# An antibody Fv against a 2Fe-2S ferredoxin-type domain

The starting design is an antibody Fv whose heavy and light chains sit across a small 2Fe-2S ferredoxin-type domain-containing protein from Pseudomonadota. The structures and binding effects described here are a prediction model's presumably reasonable guesses, and none has been measured.

Target: MAKINYRLADGTDQVVDVPQGWSLMEGAVKNGLRGILADCGGACSCATCQVVIPDDWLARLSPASEEEEAMMEFAAEPQSGSRLSCQIPVTDAMDGMVVQLPKTQLI

Starting design: VH: QVQLQQPGAELVKPGASVKLSCKASGYKFEFEKMHWVKQRPGHGLEWIGEIFPARGDTNYNEKIQKKATLTADKSSSTAFMQLSSLTSEDSAVYYCARLNNLPIMDVWGAGTTVTVSS VL: DILLTQSPAILSVSPGERVSFSCRASQSVKKMLHWYQQRTNGSPRLLIKYAKILNSGIPSRFSGSGSGTDFTLSINSVESEDIANYYCQQLLSHPITFGSGTKLEIK

The two are predicted to dock like this:
């Protein structure tokens, strides 16, 4: 279990407990967070799971796969630190991590 | 290992309905979309629709006459497609395929052969 | 709808030859184009992701290229096990569509 702080596009924070081995996207979806929609398959806007990871946390994550990089090209406004939340497995070392949802993810 | 199990064959009469199952294992069923694809003998692949089991959201191919209703049971990790008002044009192999979040249809069932005969 | 046109409908080649399969989209699908192999009585098998990324477990004789509207699948030295139908697929836009397929035959 790790406490993940999802900072939503409207400026509110939601802190949820995410089991180790679940992705950041799975944690958000299970807890009803509206800013991460798993609507990636077959939609024109297939970056609905984009999140921005703070630099100090980003360096501790595994690098994005070639597939994740290809999909990120479809993100509306990718930023430094942009990752796909479905591609980041939660570990206990991520307790207290802040994850920023971009405001353009919902189109 | 990720697997999708489908029954091999269904024999049905014209005008009847059939409910096809796709039992998933080896991944978190509720967080990845399940797709259904039709293949008539000697024809290519035709997308039918999708379901997101976590929320029950569905999308269907609006360019074909709607025959299918998609459902999912999270507790049994099973997706279902009901085909209604069957005719000979519905005789086909029906595949389920998992769409991962990249998105890619990376795992397919073996398909269920539906035969509609009088 | 995005129409995927595959040509030719049938390719006949000798073992060990290089073969290429063409897929043309009616509008840009960027890199959201995947390739599948289907052997007789088999289900589709993922070969190539995002136009060019080889799927795990696929022999390195397979490769993909293209972006936008024109895509190519290649086998650099055809083997008898490659006898199959080959389909391209786009996932950028609903409805999800497949090409009509190209059948590979060995002389």
């Amino acid at each position: 279990m790790a406490k993940i702080n999802y900072r939503l596009a409207d400026g509110t924070d939601q802190v949820v407990d995410v089991p180790q081995g679940w992705s950041l996207m799975e944690g958000a979806v299970k807890n009803g967070l509206r800013g991460i929609l798993a609507d990636c398959g077959g939609a024109c806007s297939c970056a609905t799971c984009q999140v921005v990871i703070p630099d100090d946390w980003l360096a501790r994550l595994s690098p994005a796969s070639e597939e994740e990089e290809a999909m990120m090209e479809f993100a509306a406004e990718p930023q430094s630190g942009s990752r796909l939340s479905c591609q980041i497995p939660v570990t206990d070392a991520m307790d207290g991590m802040v994850v920023q949802l971009p405001k353009t993810q919902l189109i | 290992q990720v697997q999708l199990q489908q029954p091999g064959a269904e024999l049905v009469k014209p005008g009847a309905s059939v409910k096809l199952s796709c039992k998933a294992s080896g991944y978190k069923f509720e967080f990845e979309k399940m797709h259904w694809v039709k293949q008539r003998p000697g024809h290519g692949l035709e997308w039918i629709g999708e379901i997101f089991p976590a929320r029950g959201d569905t999308n269907y191919n609006e360019k074909i006459q709607k025959k299918a209703t998609l459902t999912a049971d999270k507790s049994s990790s099973t997706a279902f497609m009901q085909l209604s008002s069957l005719t000979s044009e519905d005789s086909a192999v029906y595949y389920c395929a998992r769409l991962n979040n990249l998105p890619i249809m990376d795992v397919w069932g073996a398909g269920t052969t539906v035969t509609v005969s009088s | 709808d995005i129409l995927l046109t595959q040509s030719p409908a049938i390719l006949s080649v000798s073992p060990g030859e290089r073969v290429s399969f063409s897929c043309r989209a009616s509008q840009s699908v960027k890199k959201m184009l995947h390739w599948y192999q289907q052997r007789t009585n088999g289900s589709p098998r993922l070969l190539i992701k995002y136009a060019k990324i080889l799927n795990s477990g696929i022999p390195s004789r397979f490769s993909g290229s293209g972006s936008g509207t024109d895509f190519t699948l290649s086998i650099n030295s055809v083997e008898s096990e490659d006898i199959a139908n080959y389909y391209c697929q786009q996932l950028l836009s609903h409805p999800i569509t497949f090409g009509s397929g190209t059948k590979l035959e060995i002389k």

Binder residues carry H: or L: for their chain, and target residues have no prefix. Numbering is sequential along each chain, rather than by an antibody scheme.

CDR-H1 lies against W22 and the helix bearing E26, V29 and K30. CDR-H3 reaches the cysteine-rich loop around G41, as well as C86 and Q87. The light chain covers an acidic helix running from E66 to F74. Each round edits the best design so far, called the reference, and is compared with it.

## Around the cysteine-rich loop

Q: In the first round, H:F52 rests on V29 and H:N101 on C86. What happens with H:F52D and H:N101D?

A: Predicted affinity is about the same, and the reference stays. H:D52 forms a salt bridge with R34, while H:D101 remains against C86. The new charge pair may be offset by the lost V29 contact and by H:R55 now lying near the like-charged R34.

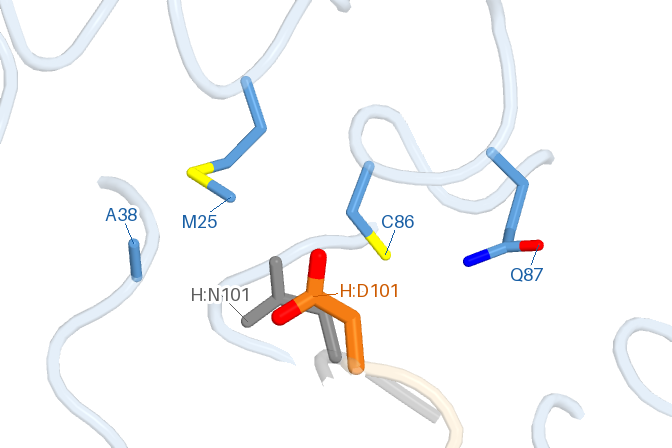
H:N101D near M25, A38, C86 and Q87, with the old side chain gray, the new one orange and target residues blue. Only one of the repeated predictions is pictured each time, with dashes for its possible hydrogen bonds; the text counts only contacts that most of the models share.

Q: H:F52S replaces the same ring on V29, and H:I104V shortens a residue that only grazes E67. How does this pair fare?

A: The model sees little difference, so neither edit is kept. H:S52 hydrogen-bonds to D39, and H:V104 has no lasting contact. A polar bond seems able to stand in for the ring's packing here.

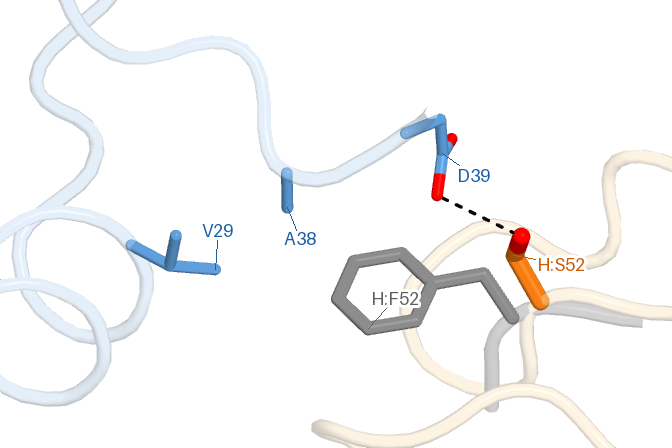
H:F52S with V29, A38 and D39.

Q: L:L91 lightly brushes G42 and A43. What does L:L91Y do?

A: It is expected neither to help nor to hurt, and is set aside. The tyrosine reaches C44, but L:Y50 loses M71, so one contact may simply be traded for another.

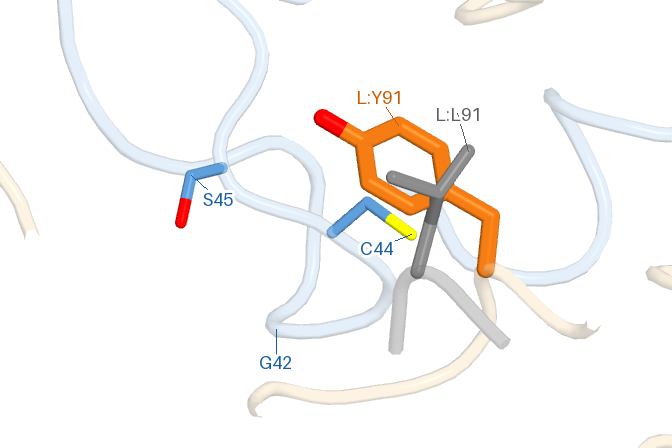
L:L91Y with G42, C44 and S45.

## The acidic helix and its neighbours

Q: L:I53 lies against E66 and E67. What follows from L:I53H?

A: Predicted affinity is lower, and isoleucine stays. Histidine makes only glancing contact with E66 and A70. Glutamates have nonpolar stems beneath their charged tips, and the branched isoleucine probably fits those stems better than a flat, polar ring does.

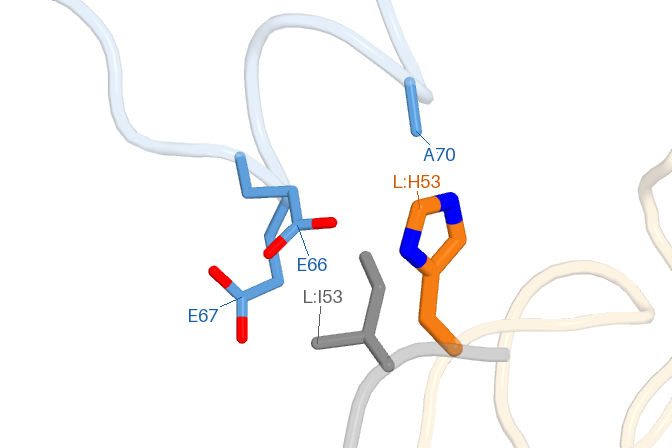
L:I53H with E66, E67 and A70.

Q: H:P103 sits on C40 and G41. What is the effect of H:P103R?

A: This edit is expected to enhance affinity, and it enters the reference. The arginine extends to M71, while L:M32 gives up that residue and L:Y50 gives up E67. A longer side chain may fill the space between the loop and the helix better, and removing proline also frees the backbone.

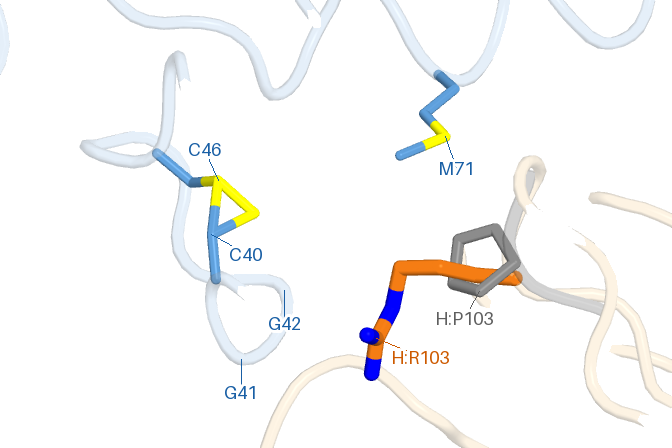
H:P103R with C40, G41, G42, C46 and M71.

## Hydrophobic contacts across the interface

Q: H:F31 spreads over W22, E26, V29 and K30, and L:L92 touches F74. How do H:F31A and L:L92W work out together?

A: The design is less likely to bind, by the model, and is dropped. Alanine no longer holds on to the target, and H:F52 also loses V29, whereas L:W92 still meets F74. Uncovering the patch beneath H:F31 is the likelier cause, though the tryptophan could contribute.

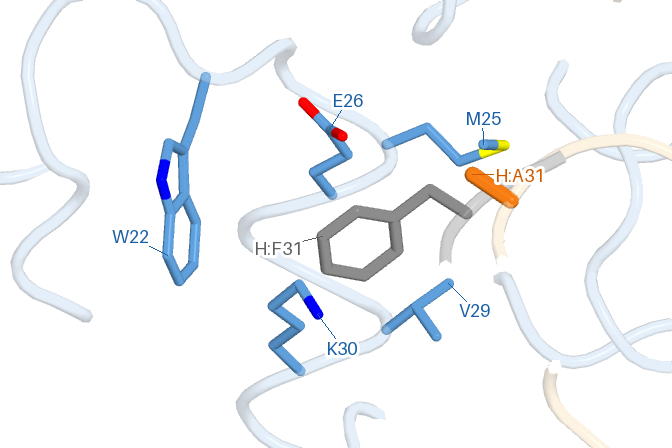
H:F31A with W22, M25, E26, V29 and K30.

Q: In the reference, H:F52 contacts V29 and A38, and H:L102 nestles among E67, E68, M71 and Q87. What comes of H:F52L with H:L102F?

A: Predicted affinity is much lower, so both are discarded. H:L52 moves to G41 and G42, H:F102 misses M71, and L:I53 loses E67. Since earlier replacements of H:F52 were tolerated, suspicion falls on the rigid ring at H:102, which may fit poorly where leucine sat.

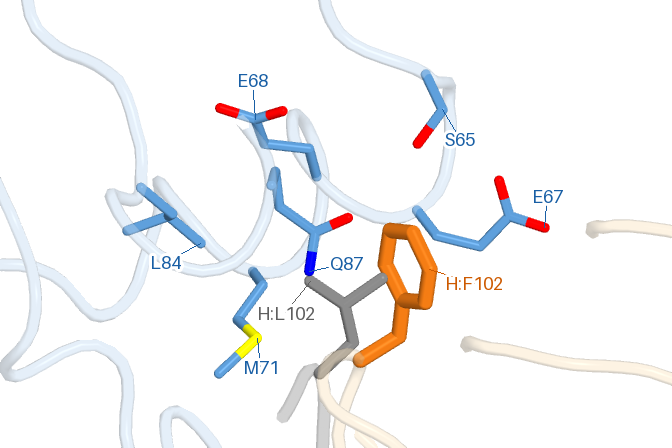
H:L102F with S65, E67, E68, M71, L84 and Q87.

Q: H:N101 touches C86, and L:Y50 covers A70 and M71. What about H:N101F combined with L:Y50N?

A: The result is expected to be a far weaker binder, and the reference holds. H:F101 adds M25 to its C86 contact. L:N50 keeps only A70, with L:M32 picking up M71. Losing the tyrosine's broad cover of the helix could explain the drop, as could crowding by the new phenylalanine.

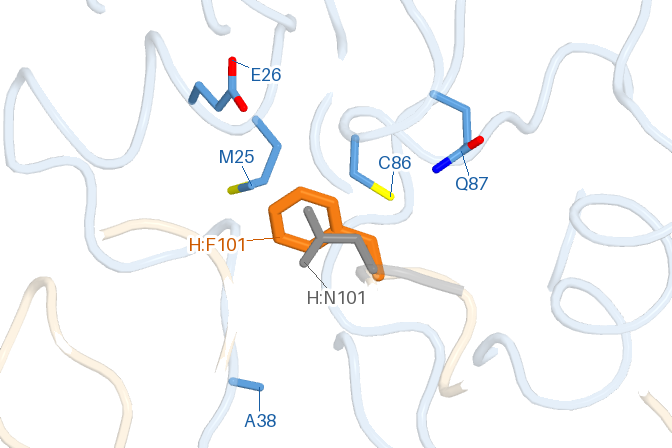
H:N101F with M25, E26, A38, C86 and Q87.

Q: H:F52A removes the ring beside V29 and A38, while H:L102P replaces the leucine among E67, E68, M71 and Q87. What is the outcome?

A: The pair is expected to hurt badly and is not retained. The binder shifts on the target, with H:A52 on G41 and H:P102 reaching only E67 and M71. New contacts, including a backbone hydrogen bond between H:N101 and Q87, do not compensate. Proline may distort CDR-H3, although the alanine's share is unknown.

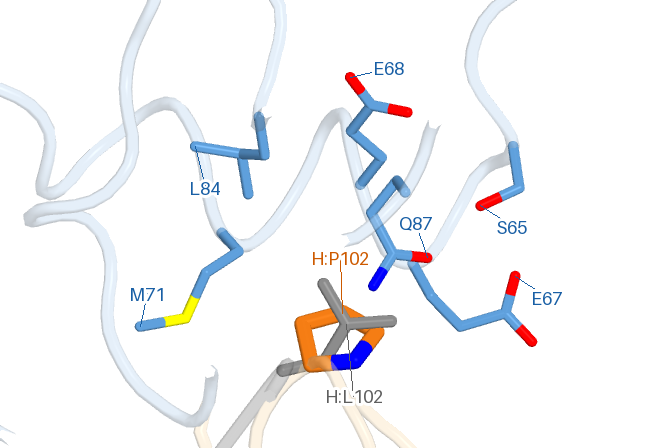
H:L102P with S65, E67, E68, M71, L84 and Q87.

## Charged residues along the helices

Q: H:K28 leans on W22 and forms a salt bridge with E26, and L:I53 lies on E66 and E67. How does the design respond to H:K28N and L:I53R?

A: These edits are expected to reduce affinity, and neither carries forward. H:N28 hydrogen-bonds to E26 but gives up the charge pairing and W22. L:R53 gains a salt bridge with E66 but leaves E67. That exposed bridge is probably worth less than what the two positions lose.

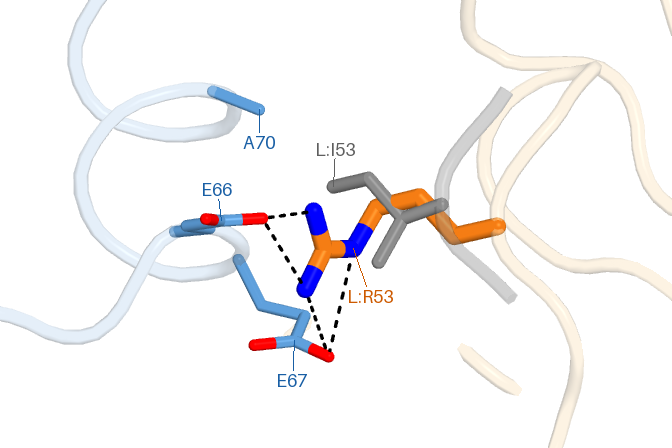
L:I53R with E66, E67 and A70.

Q: H:L102 contacts E67, E68, M71 and Q87, and the framework residue L:K49 pairs with the charge of E67. What results from H:L102R plus L:K49N?

A: By the model, binding is less likely, so the reference is unchanged. The binder settles differently, with H:R102 taking over the E67 salt bridge and hydrogen-bonding to S65, while L:N49 hardly reaches E67. The bridge has merely changed hands, apparently at the cost of much of the leucine's packing.

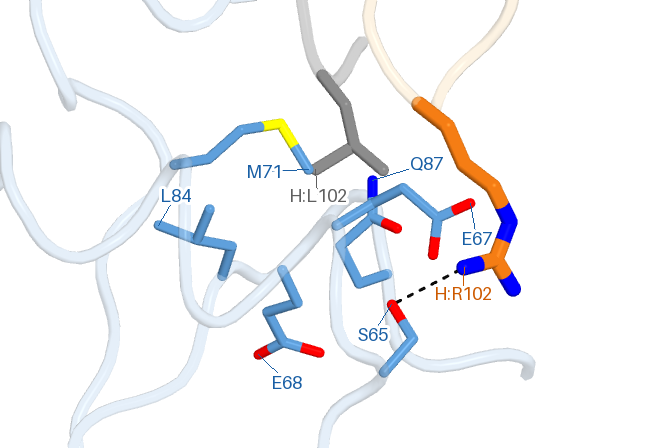
H:L102R with S65, E67, E68, M71, L84 and Q87.

Q: H:E30 has a salt bridge with K30 of the target, and H:I104 now rests against E67. Where do H:E30H and H:I104K lead?

A: Predicted affinity falls, and the pair is left behind. H:H30 makes no persistent contact. H:K104 bridges to E67, but H:L102 loses E68 and L:I53 loses E67. As L:K49 already pairs with that glutamate, another lysine may add too little to repay the lost K30 bridge.

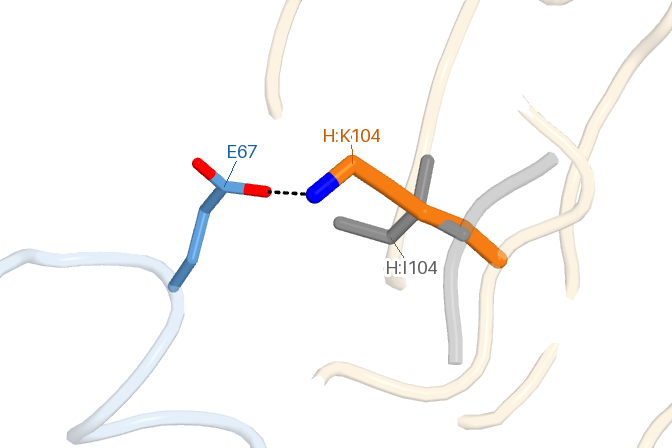
H:I104K with E67.

## The heavy-chain loops and their surroundings

Q: H:R55 just skims L37, and H:N59 has no regular partner on the target. What do H:R55Y and H:N59Y bring?

A: Predicted affinity is higher, and this design becomes the reference. H:Y55 lies against V29 and R34 and hydrogen-bonds to the V29 backbone. H:Y59 covers G42, and L:H94 gains contact with C44. Both rings put nearly idle positions to work, and removing a positive charge near R34 may also help. Their separate contributions are unknown.

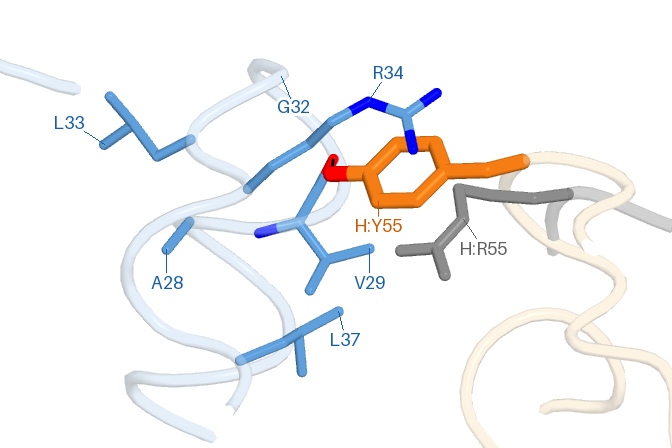
H:R55Y with A28, V29, G32, L33, R34 and L37.

Q: H:F31 covers W22, E26, V29 and K30, while H:L102 meets E67, E68 and Q87. What happens with H:F31G and H:L102W?

A: The design is far less likely to bind, by the model, and is rejected. No reliable placement on the target emerges, so there are no new contacts to read. Stripping one hydrophobic anchor while enlarging another plausibly disrupts both sites.

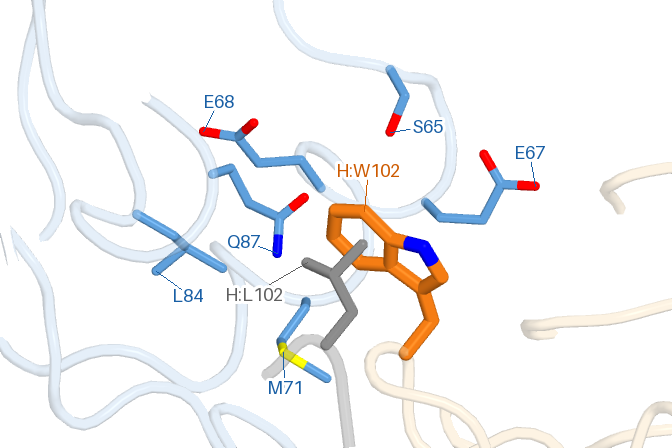
H:L102W with S65, E67, E68, M71, L84 and Q87.

Q: H:R103 now touches C46 and M71 and hydrogen-bonds to the C46 backbone, while L:L91 makes no consistent contact. How do H:R103L and L:L91P compare?

A: Predicted affinity is essentially unchanged, and the reference stays. H:L103 keeps M71 without the hydrogen bond, and L:P91 brushes C44. This suggests that reaching M71 may matter more at H:103 than carrying a charge, though the accompanying proline clouds the comparison.

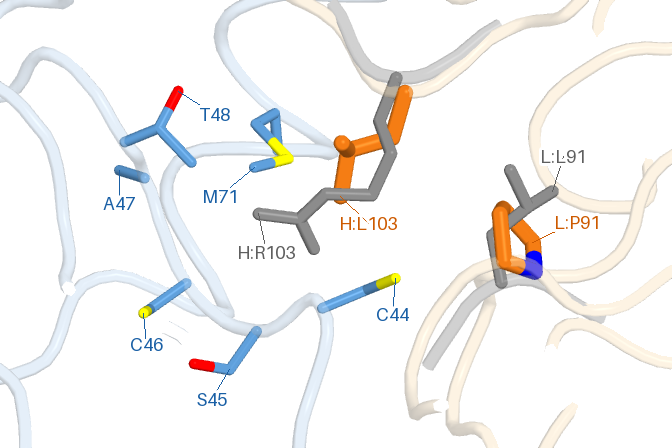
H:R103L and L:L91P with C44, S45, C46, T48 and M71.

## The rim of the interface

Q: H:D57 forms a salt bridge with R34, and L:I53 still lies on E66 and E67. What is the effect of H:D57S with L:I53Q?

A: The model expects a weaker binder, so both edits are dropped. H:S57 loses touch with the target, and L:Q53 retains only E66. H:F52 also leaves V29, and H:Y55 loses its backbone hydrogen bond there. The aspartate may help seat CDR-H2, while glutamine, like histidine and arginine before it, fails to cover E67.

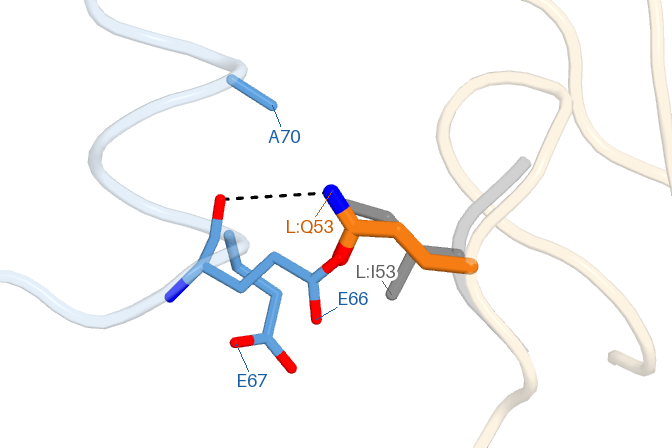
L:I53Q with E66, E67 and A70.

Q: H:K28 contacts W22 and pairs with E26, while L:H94 touches A43 and C44 and hydrogen-bonds to their backbones. What follows from H:K28R and L:H94S?

A: Together they are expected to help, and both join the reference. H:R28 keeps the lysine's contacts and adds a hydrogen bond to the G21 backbone. L:S94 touches only A43, while H:Y59 gains G41. Arginine's broad, hydrogen-bonding tip may suit this edge, or the smaller serine may let the loop settle closer, despite the bonds it gives up.

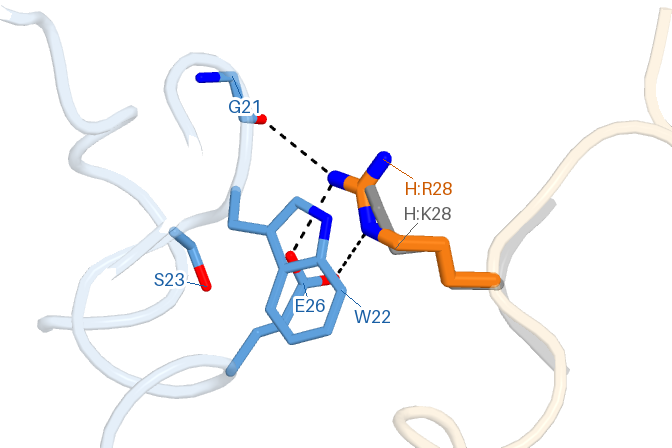
H:K28R with G21, W22, S23 and E26.

Q: H:Y55 lies on V29 and R34 and bonds to the V29 backbone. H:R103 now touches A43 and M71 and bonds to the backbones of G42 and C44. What do H:Y55D and H:R103V do?

A: Predicted affinity is lower, and neither edit is adopted. H:D55 forms a salt bridge with R34, but H:D57 loses its own, and both H:D55 and H:F52 miss V29. H:V103 touches C44 and M71 without hydrogen bonds. Once again a salt bridge is only relocated, and the lost packing and backbone bonds probably tip the balance.

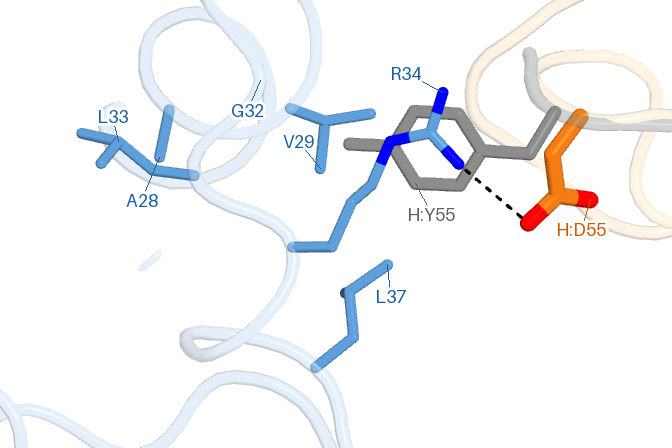
H:Y55D with A28, V29, G32, L33, R34 and L37.

## What this target wants from a binder

The best design carries H:K28R, H:R55Y, H:N59Y, H:P103R and L:H94S. Its predicted affinity is much higher than that of the starting design, and the model is confident in its interface.

Final design: VH: QVQLQQPGAELVKPGASVKLSCKASGYRFEFEKMHWVKQRPGHGLEWIGEIFPAYGDTYYNEKIQKKATLTADKSSSTAFMQLSSLTSEDSAVYYCARLNNLRIMDVWGAGTTVTVSS VL: DILLTQSPAILSVSPGERVSFSCRASQSVKKMLHWYQQRTNGSPRLLIKYAKILNSGIPSRFSGSGSGTDFTLSINSVESEDIANYYCQQLLSSPITFGSGTKLEIK

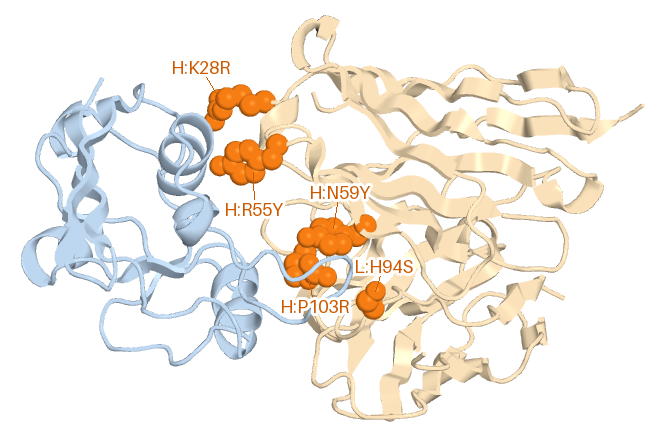
The final complex, with the target pale blue, the binder pale orange and the side chains that differ from the start as orange spheres.

Along the helix bearing E26, the predictions favor an aromatic ring at H:31, flanked by arginine at H:28 for E26 and glutamate at H:30 for K30. In CDR-H2 they favor tyrosine at H:55 against V29 and R34, aspartate at H:57 for R34, and tyrosine at H:59 over G41 and G42. Near the cysteine-rich loop, they favor serine at L:94 and a side chain at H:103 that reaches M71, with arginine also bonding to the loop's backbone.

On the acidic helix, the predictions favor well-fitted packing from leucine at H:102, tyrosine at L:50 and isoleucine at L:53, with L:K49 supplying a salt bridge. Every design that replaced H:L102 has lower predicted affinity, although each also carried another edit. H:52 and L:91 appear more forgiving.

The predictions argue against shrinking H:31, putting a large ring, proline or arginine at H:102, and making L:53 polar. They also discourage giving up close packing for a salt bridge to a residue that already has a charged partner.